# Reading a minibinder interface on a DUF779 protein

The target is a DUF779 domain-containing protein from Rhodocyclales, possibly one domain of a longer chain.

Target sequence: MSVVERIVATDSALAFIERLMLKHGPLVLCQAGACREDGAANCLPQGEFIAGTADLILGEIGGCRFYITESQYEYWQYHQLIVDVMTQIGEGGSLSLGDLDGGRLQTRSRVYSTEEWAALSLKPSH

Starting 64-residue minibinder: PPPYLTFKVDDTTVTIENGRIRLDDPSGIERVPFQARLFEELRKRGVSLEEARRYLRQLKEIYR

Predicted complex (target, then binder):
Amino acid sequence: MSVVERIVATDSALAFIERLMLKHGPLVLCQAGACREDGAANCLPQGEFIAGTADLILGEIGGCRFYITESQYEYWQYHQLIVDVMTQIGEGGSLSLGDLDGGRLQTRSRVYSTEEWAALSLKPSH
Amino acid sequence: PPPYLTFKVDDTTVTIENGRIRLDDPSGIERVPFQARLFEELRKRGVSLEEARRYLRQLKEIYR
Repeated sequence: MSVVERIVATDSALAFIERLMLKHGPLVLCQAGACREDGAANCLPQGEFIAGTADLILGEIGGCRFYITESQYEYWQYHQLIVDVMTQIGEGGSLSLGDLDGGRLQTRSRVYSTEEWAALSLKPSH
Repeated sequence: PPPYLTFKVDDTTVTIENGRIRLDDPSGIERVPFQARLFEELRKRGVSLEEARRYLRQLKEIYR
């Protein structure tokens, strides 16, 4: 089995992230909601935040580190997280940095197969 | 005069007064998602992108 990634992004999410970085500079991403919430991913400007010992780097997408907390990881560790962009039908796009393009980043999940789980690398680190 | 603003993120009360930000309970600042939610709340309340980034930098300086 080739490398199994814990965080991936759709092509549309990668394009959206690229546009955000062109507008705002380097960014990081994180899982926004409570442990069991599918949905919003948030952005922060790179270097303008504190990463604590409870923050793990789940991976990179679009040149951006994706952070998850230890407690979020305990819930999500058996799932691949997939970053997508949701087309905004009404108001209320992403409010942190980029609400101008009519979309917002979201996370979805799928459970790893037994083979994929066995092939995963060690727990993410800081 | 600088705006006065107060709101909650999770169980933490955030206060902005005279251009300075403070937390009544800084324990959440060690977590990236807390900071992301704080940043979003600032933006929702009309704090400009530039000022919201400045408040994040203040917190980093104050709390590490």

The site combines target strand residues, including C30, L44, P45, D55 and Y67, with a loop running from G47 to G52. The binder meets it mainly through its second and third helices. All structures and binding effects here are inferred by computation, not observed.

Each round makes substitutions in the incumbent, the best binder so far. They come in groups, so explanations for any one are tentative.

## Round 1: P33R/R43K/L49E

This variant comes out far behind in the prediction, with no reliable placement on the target. In the incumbent, P33 rests on target C30 and T69, R43 hydrogen-bonds to the target's S96 backbone, and L49 grazes target L97. Introducing charges at 33 and 49 may disrupt nonpolar packing.

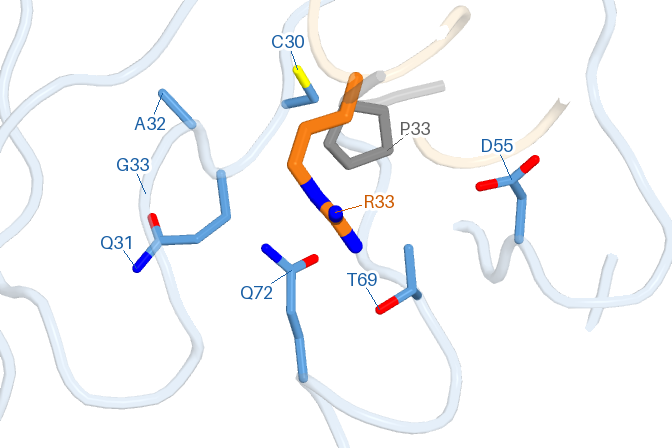
P33R overlaid on the incumbent's pose near target C30 and T69, with the old side chain gray, the new one orange and target residues blue. Only one of the repeated predictions is pictured each time, with dashes for its possible hydrogen bonds; the description keeps to bonds found in a majority of the models.

## Round 2: E40L/K44Y/R53K

The model finds this variant much less likely to bind and cannot settle on a pose. Binder E40 only brushes target N42, and K44 leans on target L95. Binder R53 bonds with both target E48 and the H24 backbone, a double role that lysine's smaller charged group may not fill.

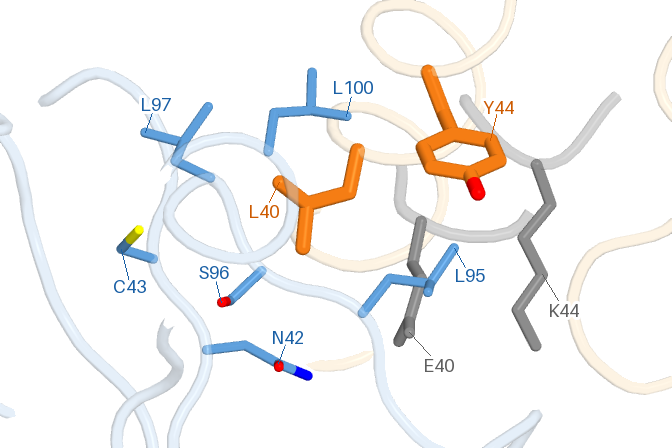
E40L/K44Y near target N42, L95 and S96.

## Round 3: Q35L/R43Y/K60M

These substitutions are predicted to destabilize the complex severely, leaving its arrangement uncertain. Binder Q35, R43 and K60 hydrogen-bond to the target backbone at I50, S96 and G47, respectively. Leucine and methionine side chains cannot make such bonds, and tyrosine has a different geometry.

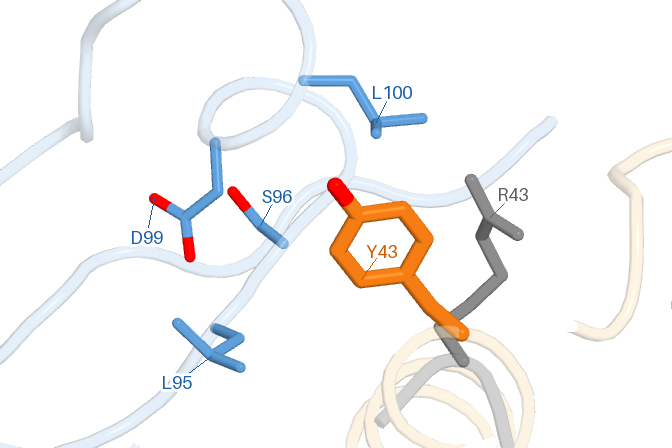
R43Y near target L95 and S96.

## Round 4: E30H/L56Y/R64M

The variant is predicted to bind much more weakly, and no dependable pose emerges. Binder E30 pairs with target G52 through backbone atoms, which histidine retains, while L56 and R64 hardly reach the target. These contacts do not explain the loss.

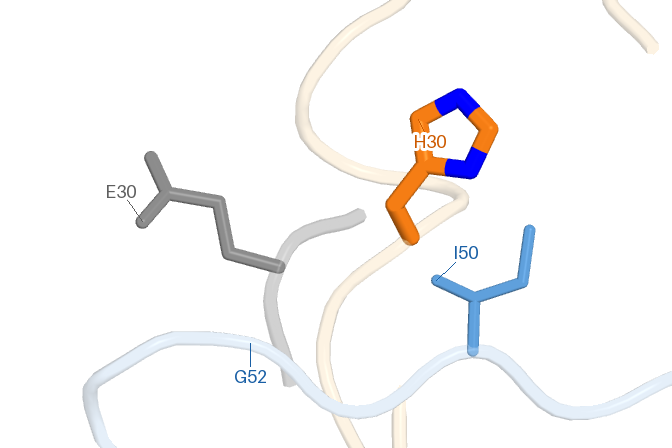
E30H near target I50 and G52.

## Round 5: F39N/R43N/K60Q

By the model, binding becomes far less likely, with no convincing complex. Binder F39 covers target L44, P45 and L97, a greasy surface that small, polar asparagine probably suits poorly. The shorter replacements for R43 and K60 may also miss their target backbone partners.

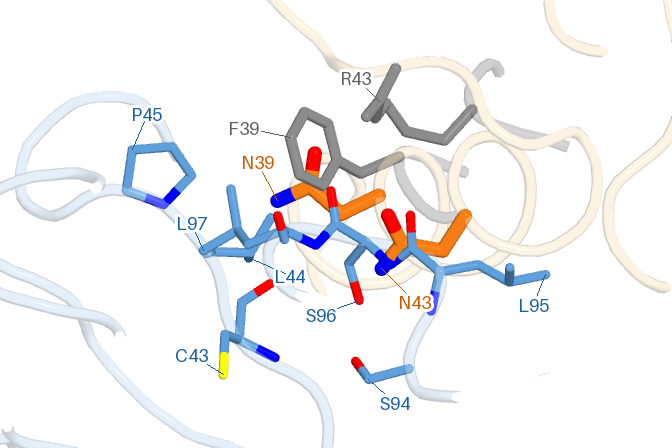
F39N/R43N overlaid on the incumbent's pose near target L44, P45, S96 and L97.

## Round 6: R43K/L49V/L56F

The prediction puts this variant far behind. Binder K43 touches target L97 but lacks arginine's bond to S96, V49 meets target H24, and F56 presses against target L44 and E48. Elsewhere, binder R53 loses its salt bridge to target E48, and R37 its bond to the target's A32 backbone. The new packing apparently cannot repay those polar losses.

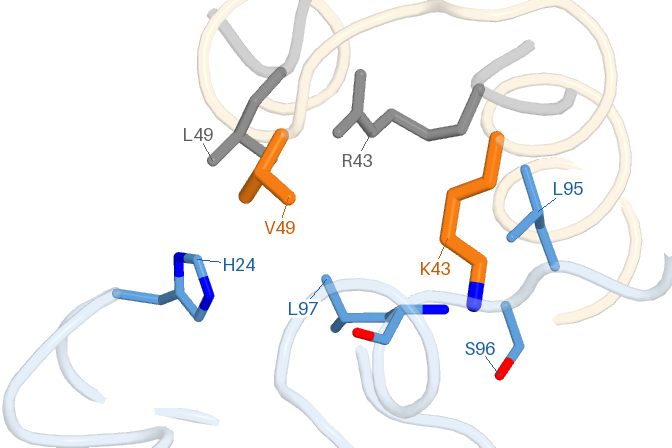
R43K/L49V near target H24, S96 and L97.

## Round 7: I29V/E30Y/V32I

This variant comes out ahead in the prediction and becomes the incumbent. Binder V29 and Y30 now lie against target I50, and Y30 preserves the backbone bond to target G52. Binder I32 keeps valine's target partners: C30, F49, A51, D55 and Y67. Better coverage of the hydrophobic I50 side chain is a plausible source of the gain.

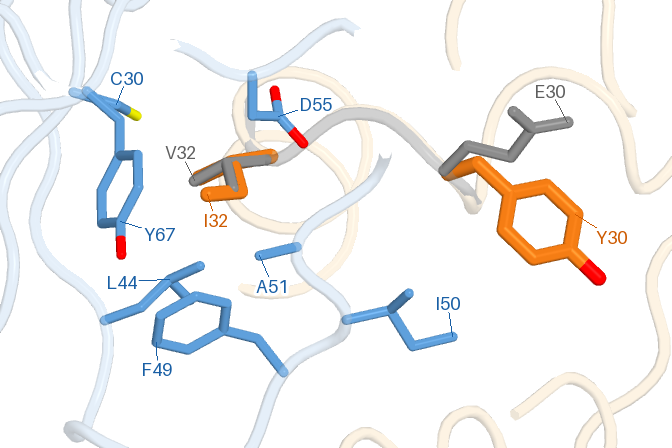
V32I/E30Y near target C30, F49, I50 and Y67.

## Round 8: V29A/P33L/A36V

Predicted binding is much weaker. Binder A29 scarcely reaches target I50, L33 keeps proline's contact with target T69, and V36 trades target N42 for F49 while still touching L44. Binder R43, L49 and R53 also lose packing, suggesting that extra bulk beneath the second helix shifts the binder.

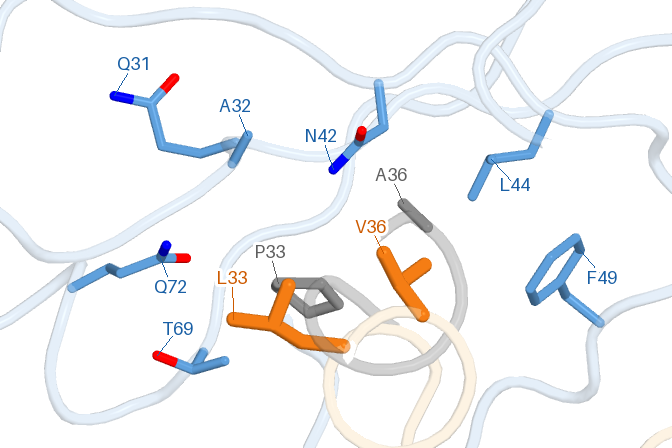
P33L/A36V near target N42, L44, F49 and T69.

## Round 9: V29Y/Y30Q/L56R

This set is predicted to destabilize the complex greatly, and its pose is unresolved. It replaces both of the first helix's contacts with target I50, one with a larger residue and one with a polar one. It also puts a charge at binder position 56, beside target L44 and P45.

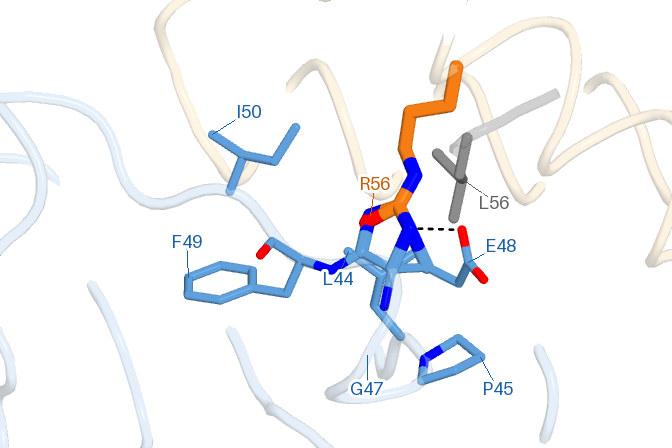
L56R near target L44, P45 and E48.

## Round 10: I32N/R53W/L56M

The model rates this variant far less likely to bind and gives it no firm position. Asparagine brings a polar amide to the hydrophobic patch around target C30, F49 and Y67 that binder I32 occupies. Tryptophan cannot reproduce R53's salt bridge to target E48. Either could be costly.

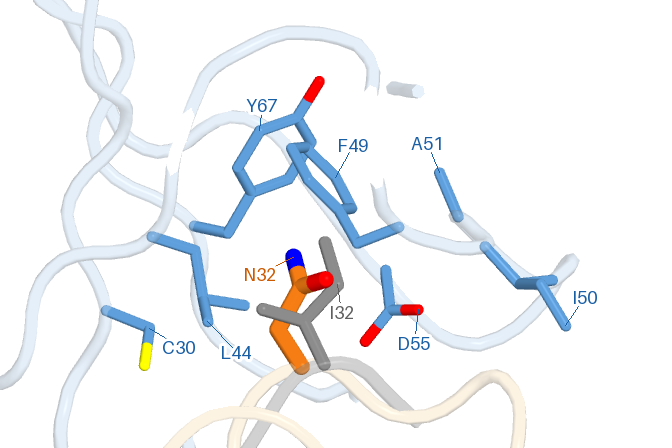
I32N overlaid on the incumbent's pose near target C30, F49 and Y67.

## Round 11: A36V/E40Y/R43Q

The variant falls far behind in the prediction, without a trustworthy pose. Valine may crowd the spot where binder A36 meets target N42 and L44. Tyrosine removes the salt bridge that E40 makes with target R104 in this incumbent, and glutamine shortens the side chain that rests on target L95.

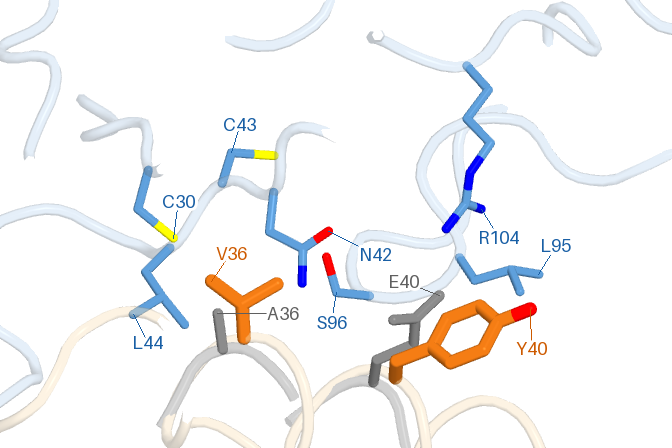
A36V/E40Y overlaid on the incumbent's pose near target N42, L44 and R104.

## Round 12: R37F/E40F/L59W

Much weaker binding is predicted, and the binder's placement is unclear. Phenylalanine can replace neither R37's hydrogen bond to the target's A32 backbone nor E40's charge pairing with target R104. Binder L59 only skims target I50, so tryptophan's effect is hard to judge.

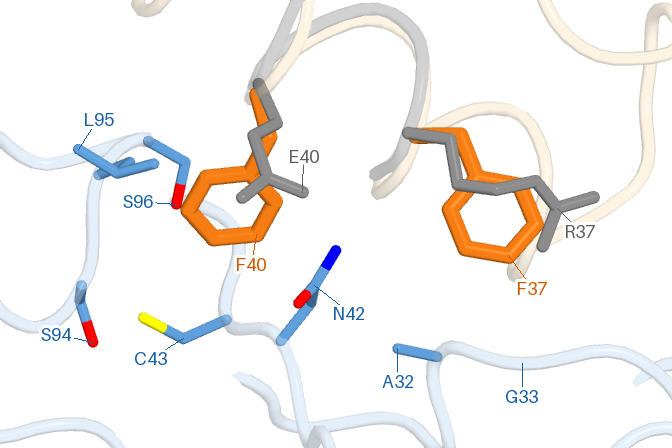
E40F/R37F overlaid on the incumbent's pose near target A32 and N42.

## Round 13: A36S/R57Y/Y63F

This variant is far less likely to bind, by the model, which finds no credible pose. Serine places a hydroxyl where binder A36 meets target L44, and tyrosine gives up R57's salt bridge to target E48. Either seems a likelier cause than the change at binder Y63, which has little target contact.

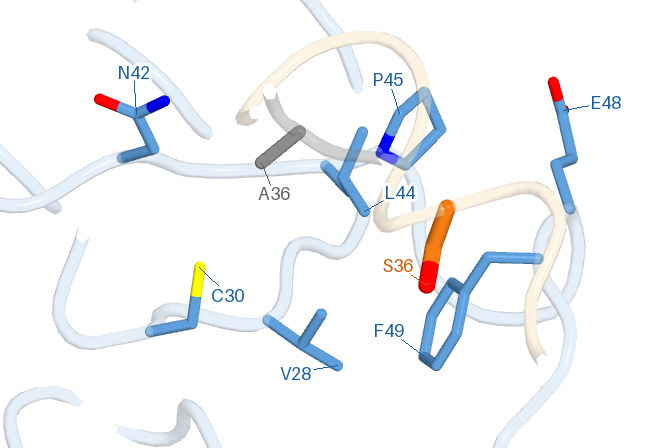
A36S overlaid on the incumbent's pose near target N42 and L44.

## Round 14: I32Q/R37L/L56Y

A large destabilization is predicted, with no well-defined complex. Like asparagine earlier, glutamine makes binder position 32 polar against a mostly nonpolar patch. Leucine forfeits R37's bond to target A32, and tyrosine adds bulk near target P45.

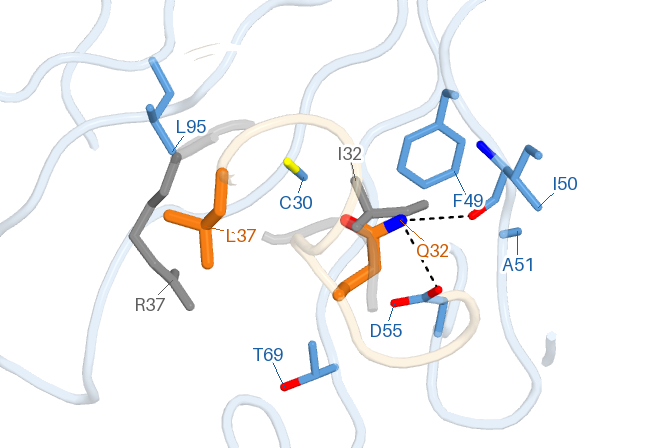
I32Q/R37L near target C30, F49 and D55.

## Round 15: I32V/Q35M/L49F

This variant is predicted to bind more tightly and takes over as the incumbent. Binder position 32 returns to valine with its partners unchanged. M35 gives up glutamine's contacts with target F49 and I50, including the hydrogen bond, and settles on target L44. At binder position 49, phenylalanine reaches target H24, L27 and P45, whereas leucine touched L97.

Binder R53, L56 and K60 gain packing against target E48, while V29, F39 and R43 lose contact with target I50, L97 and L95, respectively. A closer fit around target L44 to E48 may outweigh those losses.

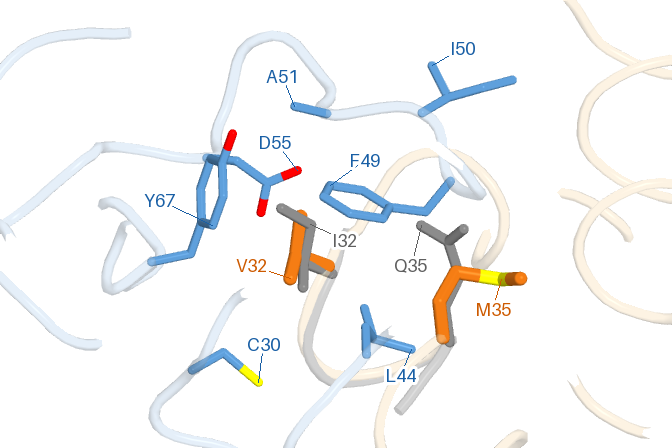
I32V/Q35M near target C30, L44, F49 and I50.

## Round 16: D11G/G28N/R31M

The prediction is about level, so the incumbent stays. Binder positions 11 and 28 have no lasting target contact before or after. M31 lies against target A54 and T69, where arginine only brushed I50 and D55, and binder K60 picks up target I50. Added contacts need not improve predicted binding.

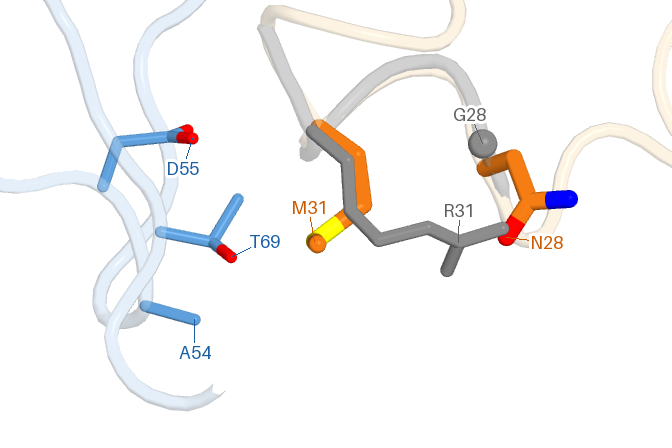
R31M/G28N with target A54, D55 and T69.

## Round 17: R31E/R37M/R64H

This variant trails far behind in the prediction, and its pose is doubtful. Glutamate at binder position 31 could repel nearby target D55, while methionine removes R37's bond to the target's A32 backbone. Binder R64 has only a glancing contact with target I50 to lose.

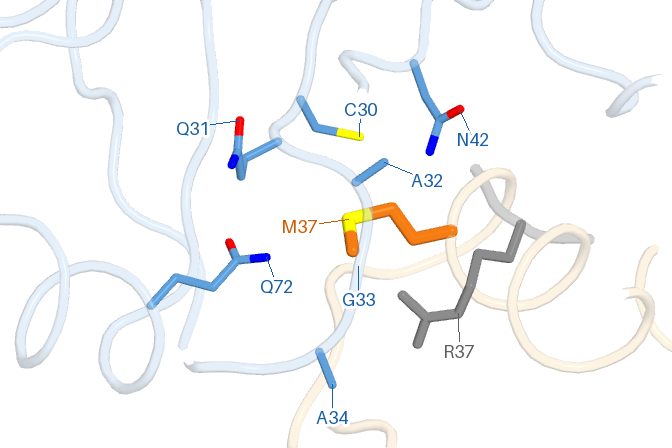
R37M near target Q31, A32 and G33.

## The resulting design

The best design comes from round 15 and carries I29V/E30Y/Q35M/L49F relative to the start. It comes out far ahead of the starting binder in the prediction, with a confidently modelled interface.

Final sequence: PPPYLTFKVDDTTVTIENGRIRLDDPSGVYRVPFMARLFEELRKRGVSFEEARRYLRQLKEIYR

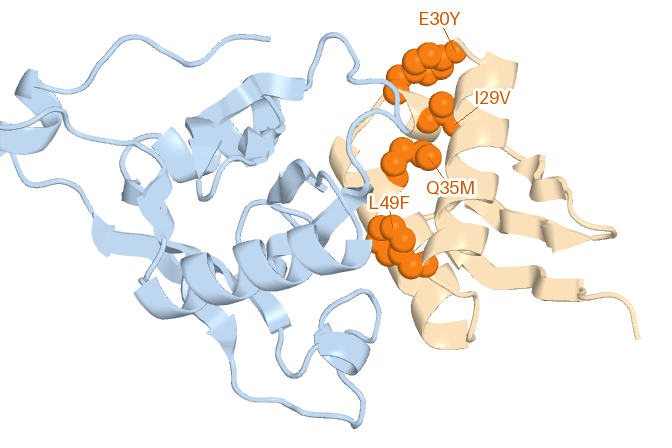
The final complex, with the target pale blue, the binder pale orange and side chains that differ from the start as orange spheres.

## What this target wants

The predictions favor a hydrophobic center: valine or isoleucine at binder position 32 against target C30, F49 and Y67, small A36 against target L44, and aromatic F39 over target L44 and P45. Binder Y30 on target I50, M35 on target L44 and F49 on target H24, L27 and P45 extend this packing, though none was tested alone.

Around that center, they favor polar anchors: binder R53 and R57 pairing with target E48, and R37, E40 and K60 hydrogen-bonding to target A32, N42 and G47, respectively.

They disfavor combinations that make binder positions 32 or 39 polar, replace P33 or A36, enlarge L56, or remove those anchors.